# Nanobody substitutions against a Pedobacter DUF3060 domain-containing protein

Target sequence: MNVVGSSINVVITGNCNSIKVTGAGIKVKAQGVKVIRIQGADSGVTYTSSPNKNGKAISSVSGAASYVTKVK

Starting nanobody, numbered sequentially along the chain: QVQLVESGGGLVQPGGSLRLSCAASGFTLSDYNVGWFRQDPGKEREFVAALIAGGSVPAYADSVKGRFTISRDNAKNTLYLQMNNPKPEDTAVYYCARGSPSGGFARESDYNYWGQGTQVTVSS

Computed backbone of the complex, before any changes:
């Protein structure tokens, strides 16, 4: 699933395989996810669970001040 | 021919509830990113909620999460927006829209087909 644009705040309710963020100023609150890719600045994904063996999403971040964080 | 027809708008009191419907024809709702946007006069349409094609995963604007619920009835090919605990800030014309089978879902430009809109007014 793709979040594209600028200055976007989105909550995803449910599990998804992958999240791709493209742009700037994008904040995503997610639940279960396997793979996260951020291509852009000032963008972040927080997530609560992953089905991966270590309980963490595989993440790739390219862009200044962008992040992926597991919460709770 | 692709058509989207919204209904169910009207006046609602704060703390009440209202359900919007969007009857779709000419395509199957589950095959596309579909969603709800809203618009105040003089402003761009603002993302409210979407169901993502494939898995039908719901996504919401942060401002409506926990109050609004998007859903779909495949047998009726109808998209819904359940609006619980509406606030005066939710007053707007609400639009149903269809995007692509993949790609973005949170921008007005991600969507190619639009209904004519239904007015929701939350009394203050």
């Amino acid at each position: 699933m793709n979040v594209v644009g600028s200055s976007i705040n989105v909550v995803i309710t449910g599990n998804c395989n992958s999240i791709k963020v493209t742009g700037a100023g994008i904040k995503v609150k997610a639940q279960g996810v396997k793979v996260i890719r951020i291509q852009g600045a000032d963008s972040g994904v927080t997530y609560t669970s992953s089905p991966n063996k270590n309980g963490k999403a595989i993440s790739s971040v390219s862009g200044a001040a962008s992040y992926v964080t597991k919460v709770k | 021919q692709v058509q989207l027809v919204e209904s169910g708008g009207g006046l609602v009191q704060p703390g009440g509830s209202l359900r919007l419907s969007c009857a779709a024809s000419g395509f199957t709702l589950s095959d596309y990113n579909v969603g709800w946007f809203r618009q105040d006069p003089g402003k761009e349409r603002e993302f409210v909620a979407a169901l993502i094609a494939g898995g039908s995963v719901p996504a919401y604007a942060d401002s409506v999460k926990g109050r609004f619920t998007i859903s779909r009835d495949n047998a009726k090919n109808t998209l819904y927006l359940q609006m619980n605990n509406p606030k005066p800030e939710d007053t707007a014309v609400y639009y149903c829209a269809r995007g692509s089978p993949s790609g973005g879902f949170a921008r007005e430009s991600d969507y190619n087909y639009w209904g004519q809109g239904t007015q929701v007014t939350v009394s203050s």

All structures and binding outcomes were computational predictions, untested by experiment.

## Round 1: P58T

In the nanobody's CDR2, P58 formed a backbone-to-backbone hydrogen bond with target T13. Threonine was predicted to improve binding greatly and entered the baseline.

The pose shifted. T58 paired with the backbone of target V11, S56 took over target T13, and V57 gained packing against target I12. Meanwhile, I52 left target M1, and Y60 lost target V11 and T13. Proline lacks a backbone NH, so replacing it probably let CDR2 pair with the target strand in a more favorable register.

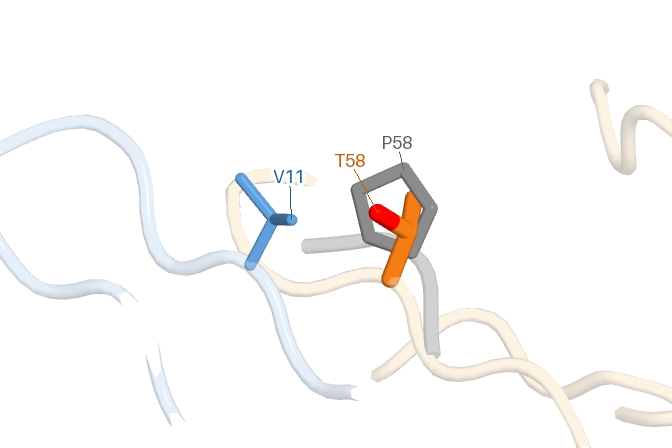
P58T near target V11, with the old binder laid onto the new pose (old side chain gray, new orange, target blue). Each close-up shows one of several predicted models, with close polar atoms joined by dashes; a bond that most other predictions lack is treated as absent in the text.

## Round 2: S56N

Nanobody S56 held target T13 through hydrogen bonds from its backbone. Asparagine was predicted to be tolerated without benefit, and the baseline stood. N56 kept those bonds and added a side-chain bond to the T13 backbone, suggesting that the main chain already did the useful work.

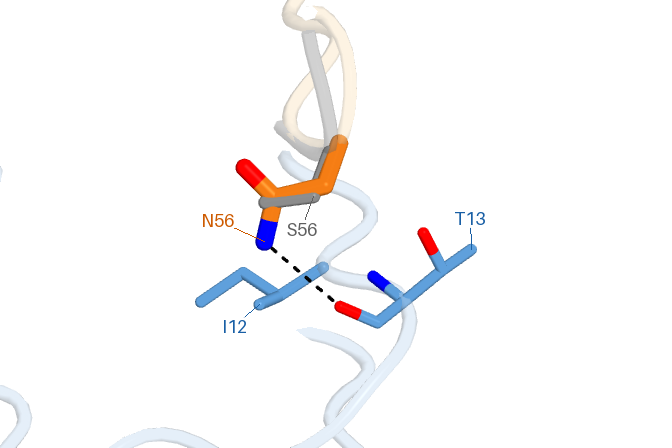
S56N beside target I12 and T13.

## Round 3: G103P

In CDR3, G103 only grazed target N2. Proline was expected to reduce affinity and was dropped. Although P103 packed against N2, its rigid ring may have constrained the loop unfavorably.

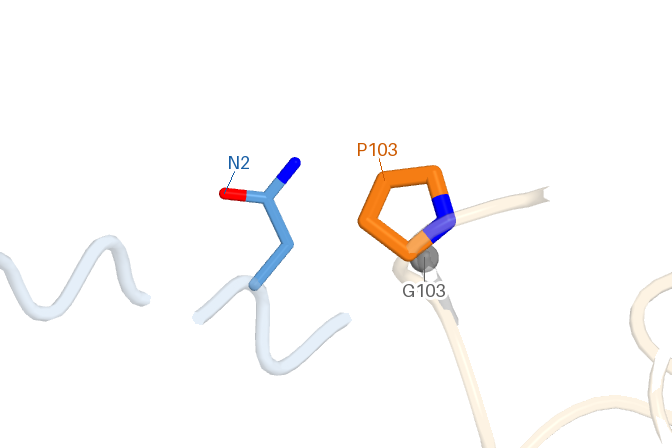
G103P beside target N2.

## Round 4: S56G/V57L/A106R

In the baseline, S56 bonded to target T13, V57 lay against target M1 and I12, and CDR3 residue A106 contacted target I8. The combination was predicted to destabilize the complex severely and was discarded. No reliable pose emerged. A more flexible CDR2 or crowding at either hydrophobic contact was plausible, but no single substitution could be blamed.

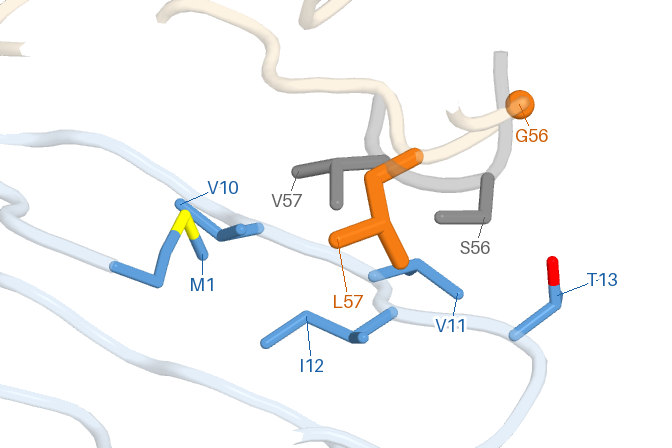
S56G and V57L near target M1 and V10 to T13, with the variant laid onto the baseline pose.

## Round 5: A59Y/G103L/F105R

Nanobody A59 rested on target V10, G103 brushed target N2, and F105 packed against target V3 and V10. Together, the substitutions were predicted to be highly damaging, leaving the baseline unchanged. The variant could not be placed with confidence. Tyrosine may have been too large, or arginine poorly suited to the nonpolar valines, but their effects were not separated.

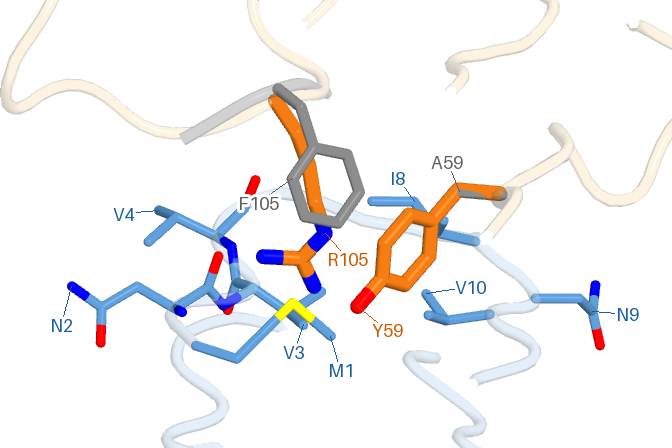
A59Y and F105R near target M1 to V4 and I8 to V10, with the variant laid onto the baseline pose.

## Round 6: G103Y

Tyrosine replaced the CDR3 glycine that lightly touched target N2. Predicted binding was essentially unchanged, so G103 stayed. Y103 made no persistent target contact. This position evidently had room for bulk, supporting backbone restriction as the reason for proline's cost.

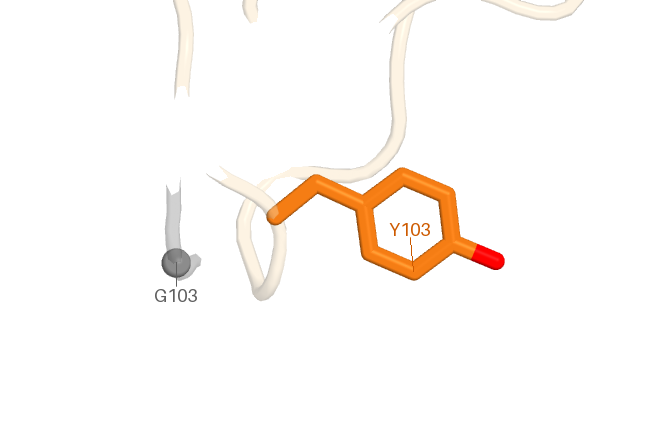
G103Y, with no target residue close enough to draw.

## Round 7: T58E

Nanobody T58 paired with the backbone of target V11. Glutamate was expected neither to help nor to hurt and was not adopted. E58 preserved the pairing, which needs no particular side chain, although neighboring A59 lost its packing on target V10.

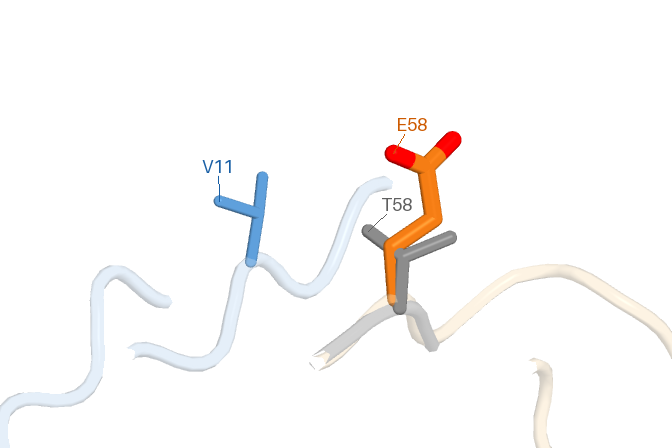
T58E beside target V11.

## Round 8: S56T/T58R/A106S

Nanobody S56 and T58 bonded to target T13 and V11, respectively, while A106 touched target I8. This set was predicted to impair binding and was rejected.

R58 paired with target T13, as the starting proline had, and T56 barely reached target T13 and G14. S106 hydrogen-bonded to the backbone of target V4. The apparent return to the earlier register could explain the loss, though the substitution responsible was not isolated.

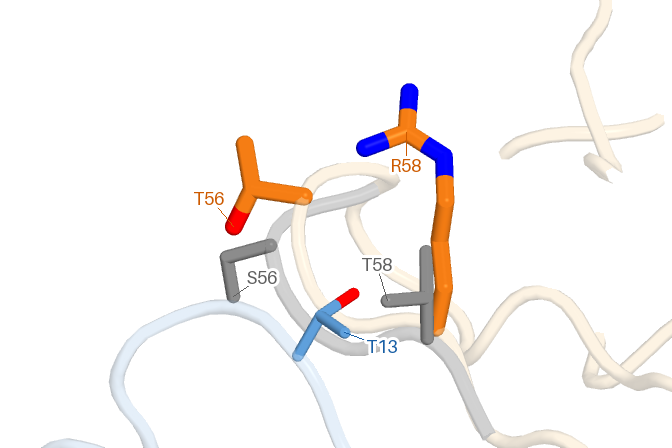
S56T and T58R near target T13, with the old binder laid onto the new pose.

## Round 9: T58V

Valine replaced T58, the backbone partner of target V11. The substitution was predicted to be neutral, and threonine remained. V58 kept the hydrogen bond. Both residues are β-branched and suit extended strands, so the threonine hydroxyl appeared dispensable.

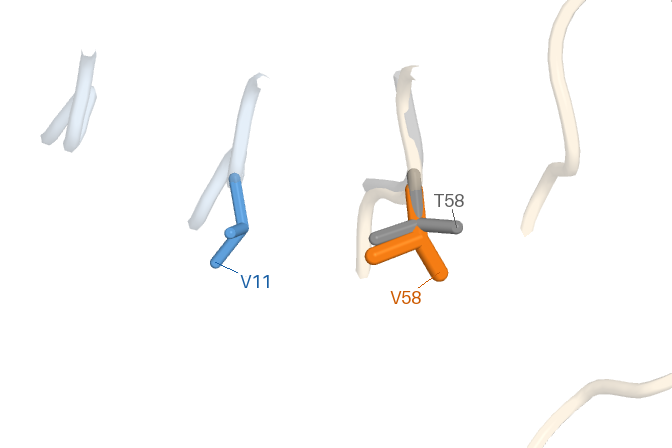
T58V beside target V11.

## Round 10: A59L

The methyl group of nanobody A59 packed against target V10. Leucine was expected to reduce affinity sharply and was not kept. The model found no dependable pose. A larger side chain probably could not fit between the paired strands' neighboring residues, and similar crowding could have affected A59Y in round 5.

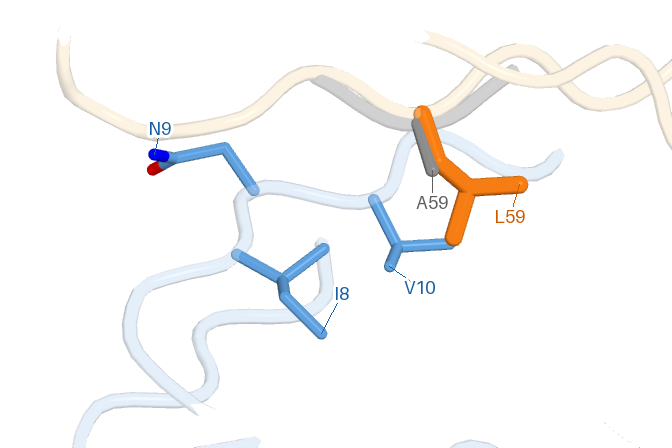
A59L near target I8, N9 and V10, with the variant laid onto the baseline pose.

## Round 11: T58L

Leucine was tried at T58, opposite target V11. It was predicted to destabilize the complex, so the baseline held. The backbone bond survived, while A59 lost contact with target V10. Glutamate had lost the same contact without penalty, so the contacts did not explain the difference.

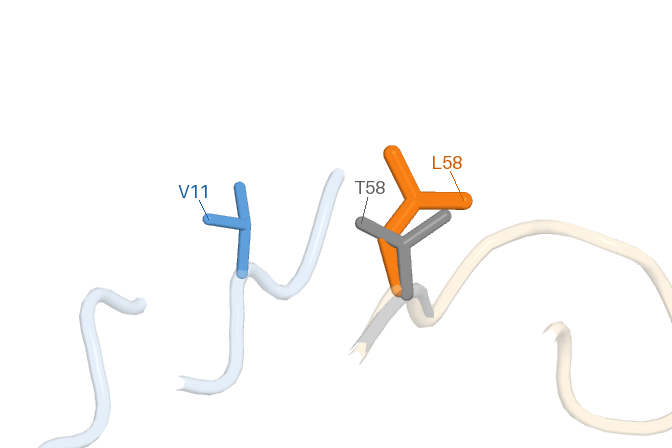
T58L beside target V11.

## Round 12: T58N

Asparagine took the place of T58, which bonded to the target V11 backbone. This substitution was expected to hurt binding and was set aside. N58 retained the bond. Asparagine's low preference for strands may have contributed, though it would not account for leucine's result.

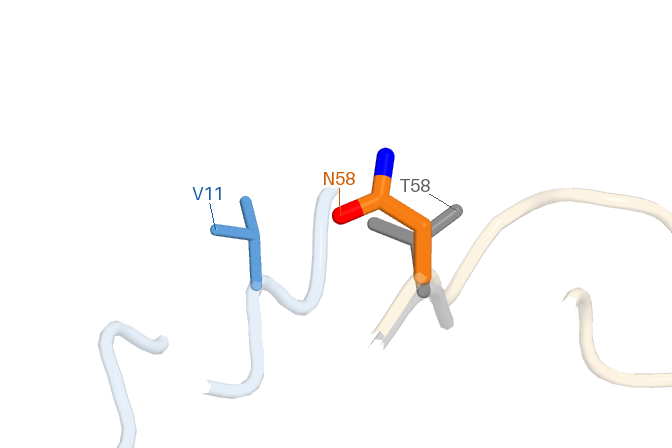
T58N beside target V11.

## Round 13: R107F

In CDR3, R107 packed against target V4. Phenylalanine was predicted to be tolerated, with no gain, and was not carried forward. F107 covered target V4 and G5, F105 traded target V3 for I8, and A106 lost I8. These changes may have offset one another, and the arginine charge seemed unnecessary.

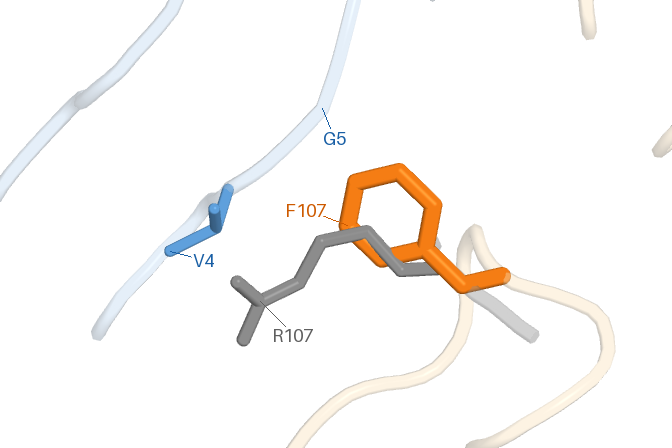
R107F beside target V4 and G5.

## Round 14: S56K/P101A/R107L

Nanobody S56 bonded to target T13, P101 in CDR3 had no lasting target contact, and R107 lay against target V4. The trio was expected to enhance affinity, and all three joined the baseline.

K56 kept the backbone bonds to T13, A101 made no stable contact, and L107 only skimmed target V4 and G5. A106 lost target I8. These contacts did not explain the gain, which could not be assigned to one substitution.

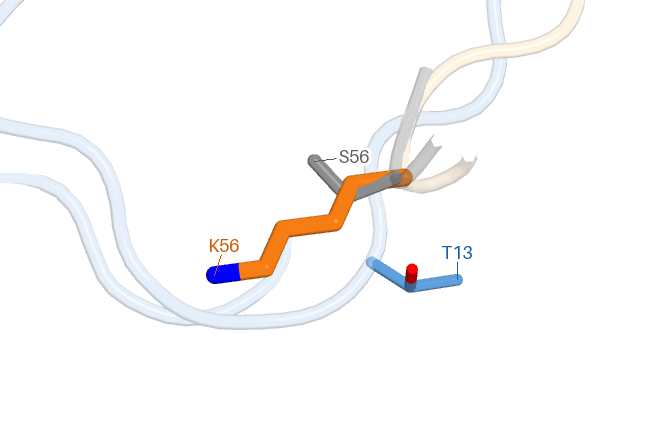
S56K beside target T13.

## Round 15: I52V

In the baseline, CDR2 residue I52 had no consistent contact with the target. Valine was predicted to stabilize the complex and was retained. V52 also stayed off the target, but F105 gained packing against target M1. The smaller side chain may have acted indirectly by letting the loops settle.

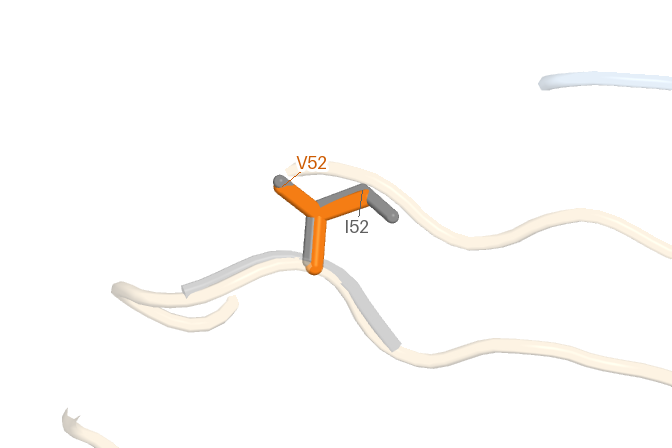
I52V, with no target residue close enough to draw.

## Round 16: F105M

Nanobody F105 spanned target M1, V3 and V10. Methionine was predicted to impair binding, so phenylalanine stayed. M105 reached only V3, although A106 regained target I8. A flexible chain apparently covered this hydrophobic patch less well than a broad aromatic ring.

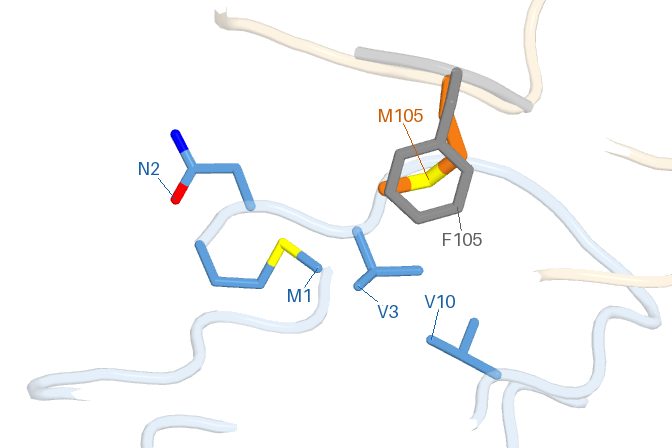
F105M near target M1, N2, V3 and V10.

## Round 17: L107I

By this round, nanobody L107 packed against target V4. Isoleucine was expected to leave affinity about the same, and leucine was kept. I107 made the same contact, suggesting little sensitivity to side-chain branching there.

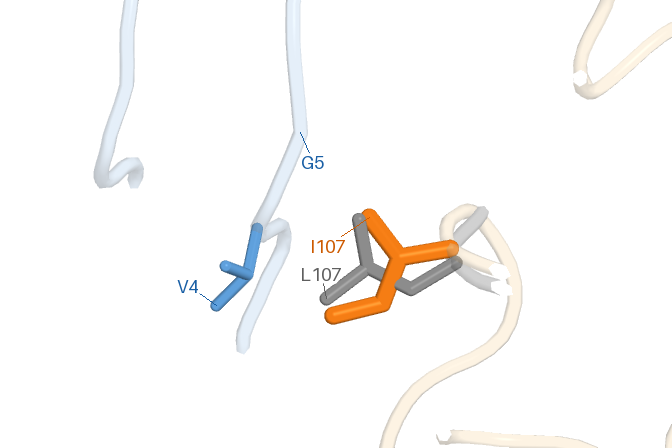
L107I beside target V4 and G5.

## Final design

The best design carried I52V/S56K/P58T/P101A/R107L. It was predicted to bind far better than the starting nanobody, with a confidently modelled interface.

Final sequence: QVQLVESGGGLVQPGGSLRLSCAASGFTLSDYNVGWFRQDPGKEREFVAALVAGGKVTAYADSVKGRFTISRDNAKNTLYLQMNNPKPEDTAVYYCARGSASGGFALESDYNYWGQGTQVTVSS

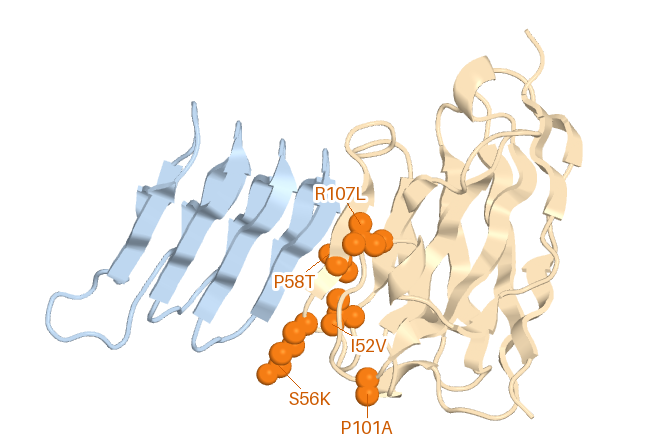
The final complex, with the target pale blue, the binder pale orange and the substituted side chains as orange spheres.

## What the predictions favored

The predictions favored a binder that paired along the target's strand edge. Nanobody K56, T58, Y60 and D62 formed backbone hydrogen bonds with target T13, V11, N9 and S7, respectively, and framework D62 and K65 also bonded to target N9. Position 58 did best with threonine, valine or glutamate, while position 56 accepted serine or asparagine and carried lysine in the final design.

Hydrophobic packing accompanied this pairing: V57 on target M1 and I12, a small A59 on target V10, framework F47 on target I8, and an aromatic F105 across target M1, V3 and V10. Position 107 accepted varied side chains able to pack on target V4. Away from direct contact, valine was preferred to isoleucine at 52.

The predictions argued against proline at 58 or 103, leucine or asparagine at 58, added bulk at 59, and giving up the aromatic ring at 105.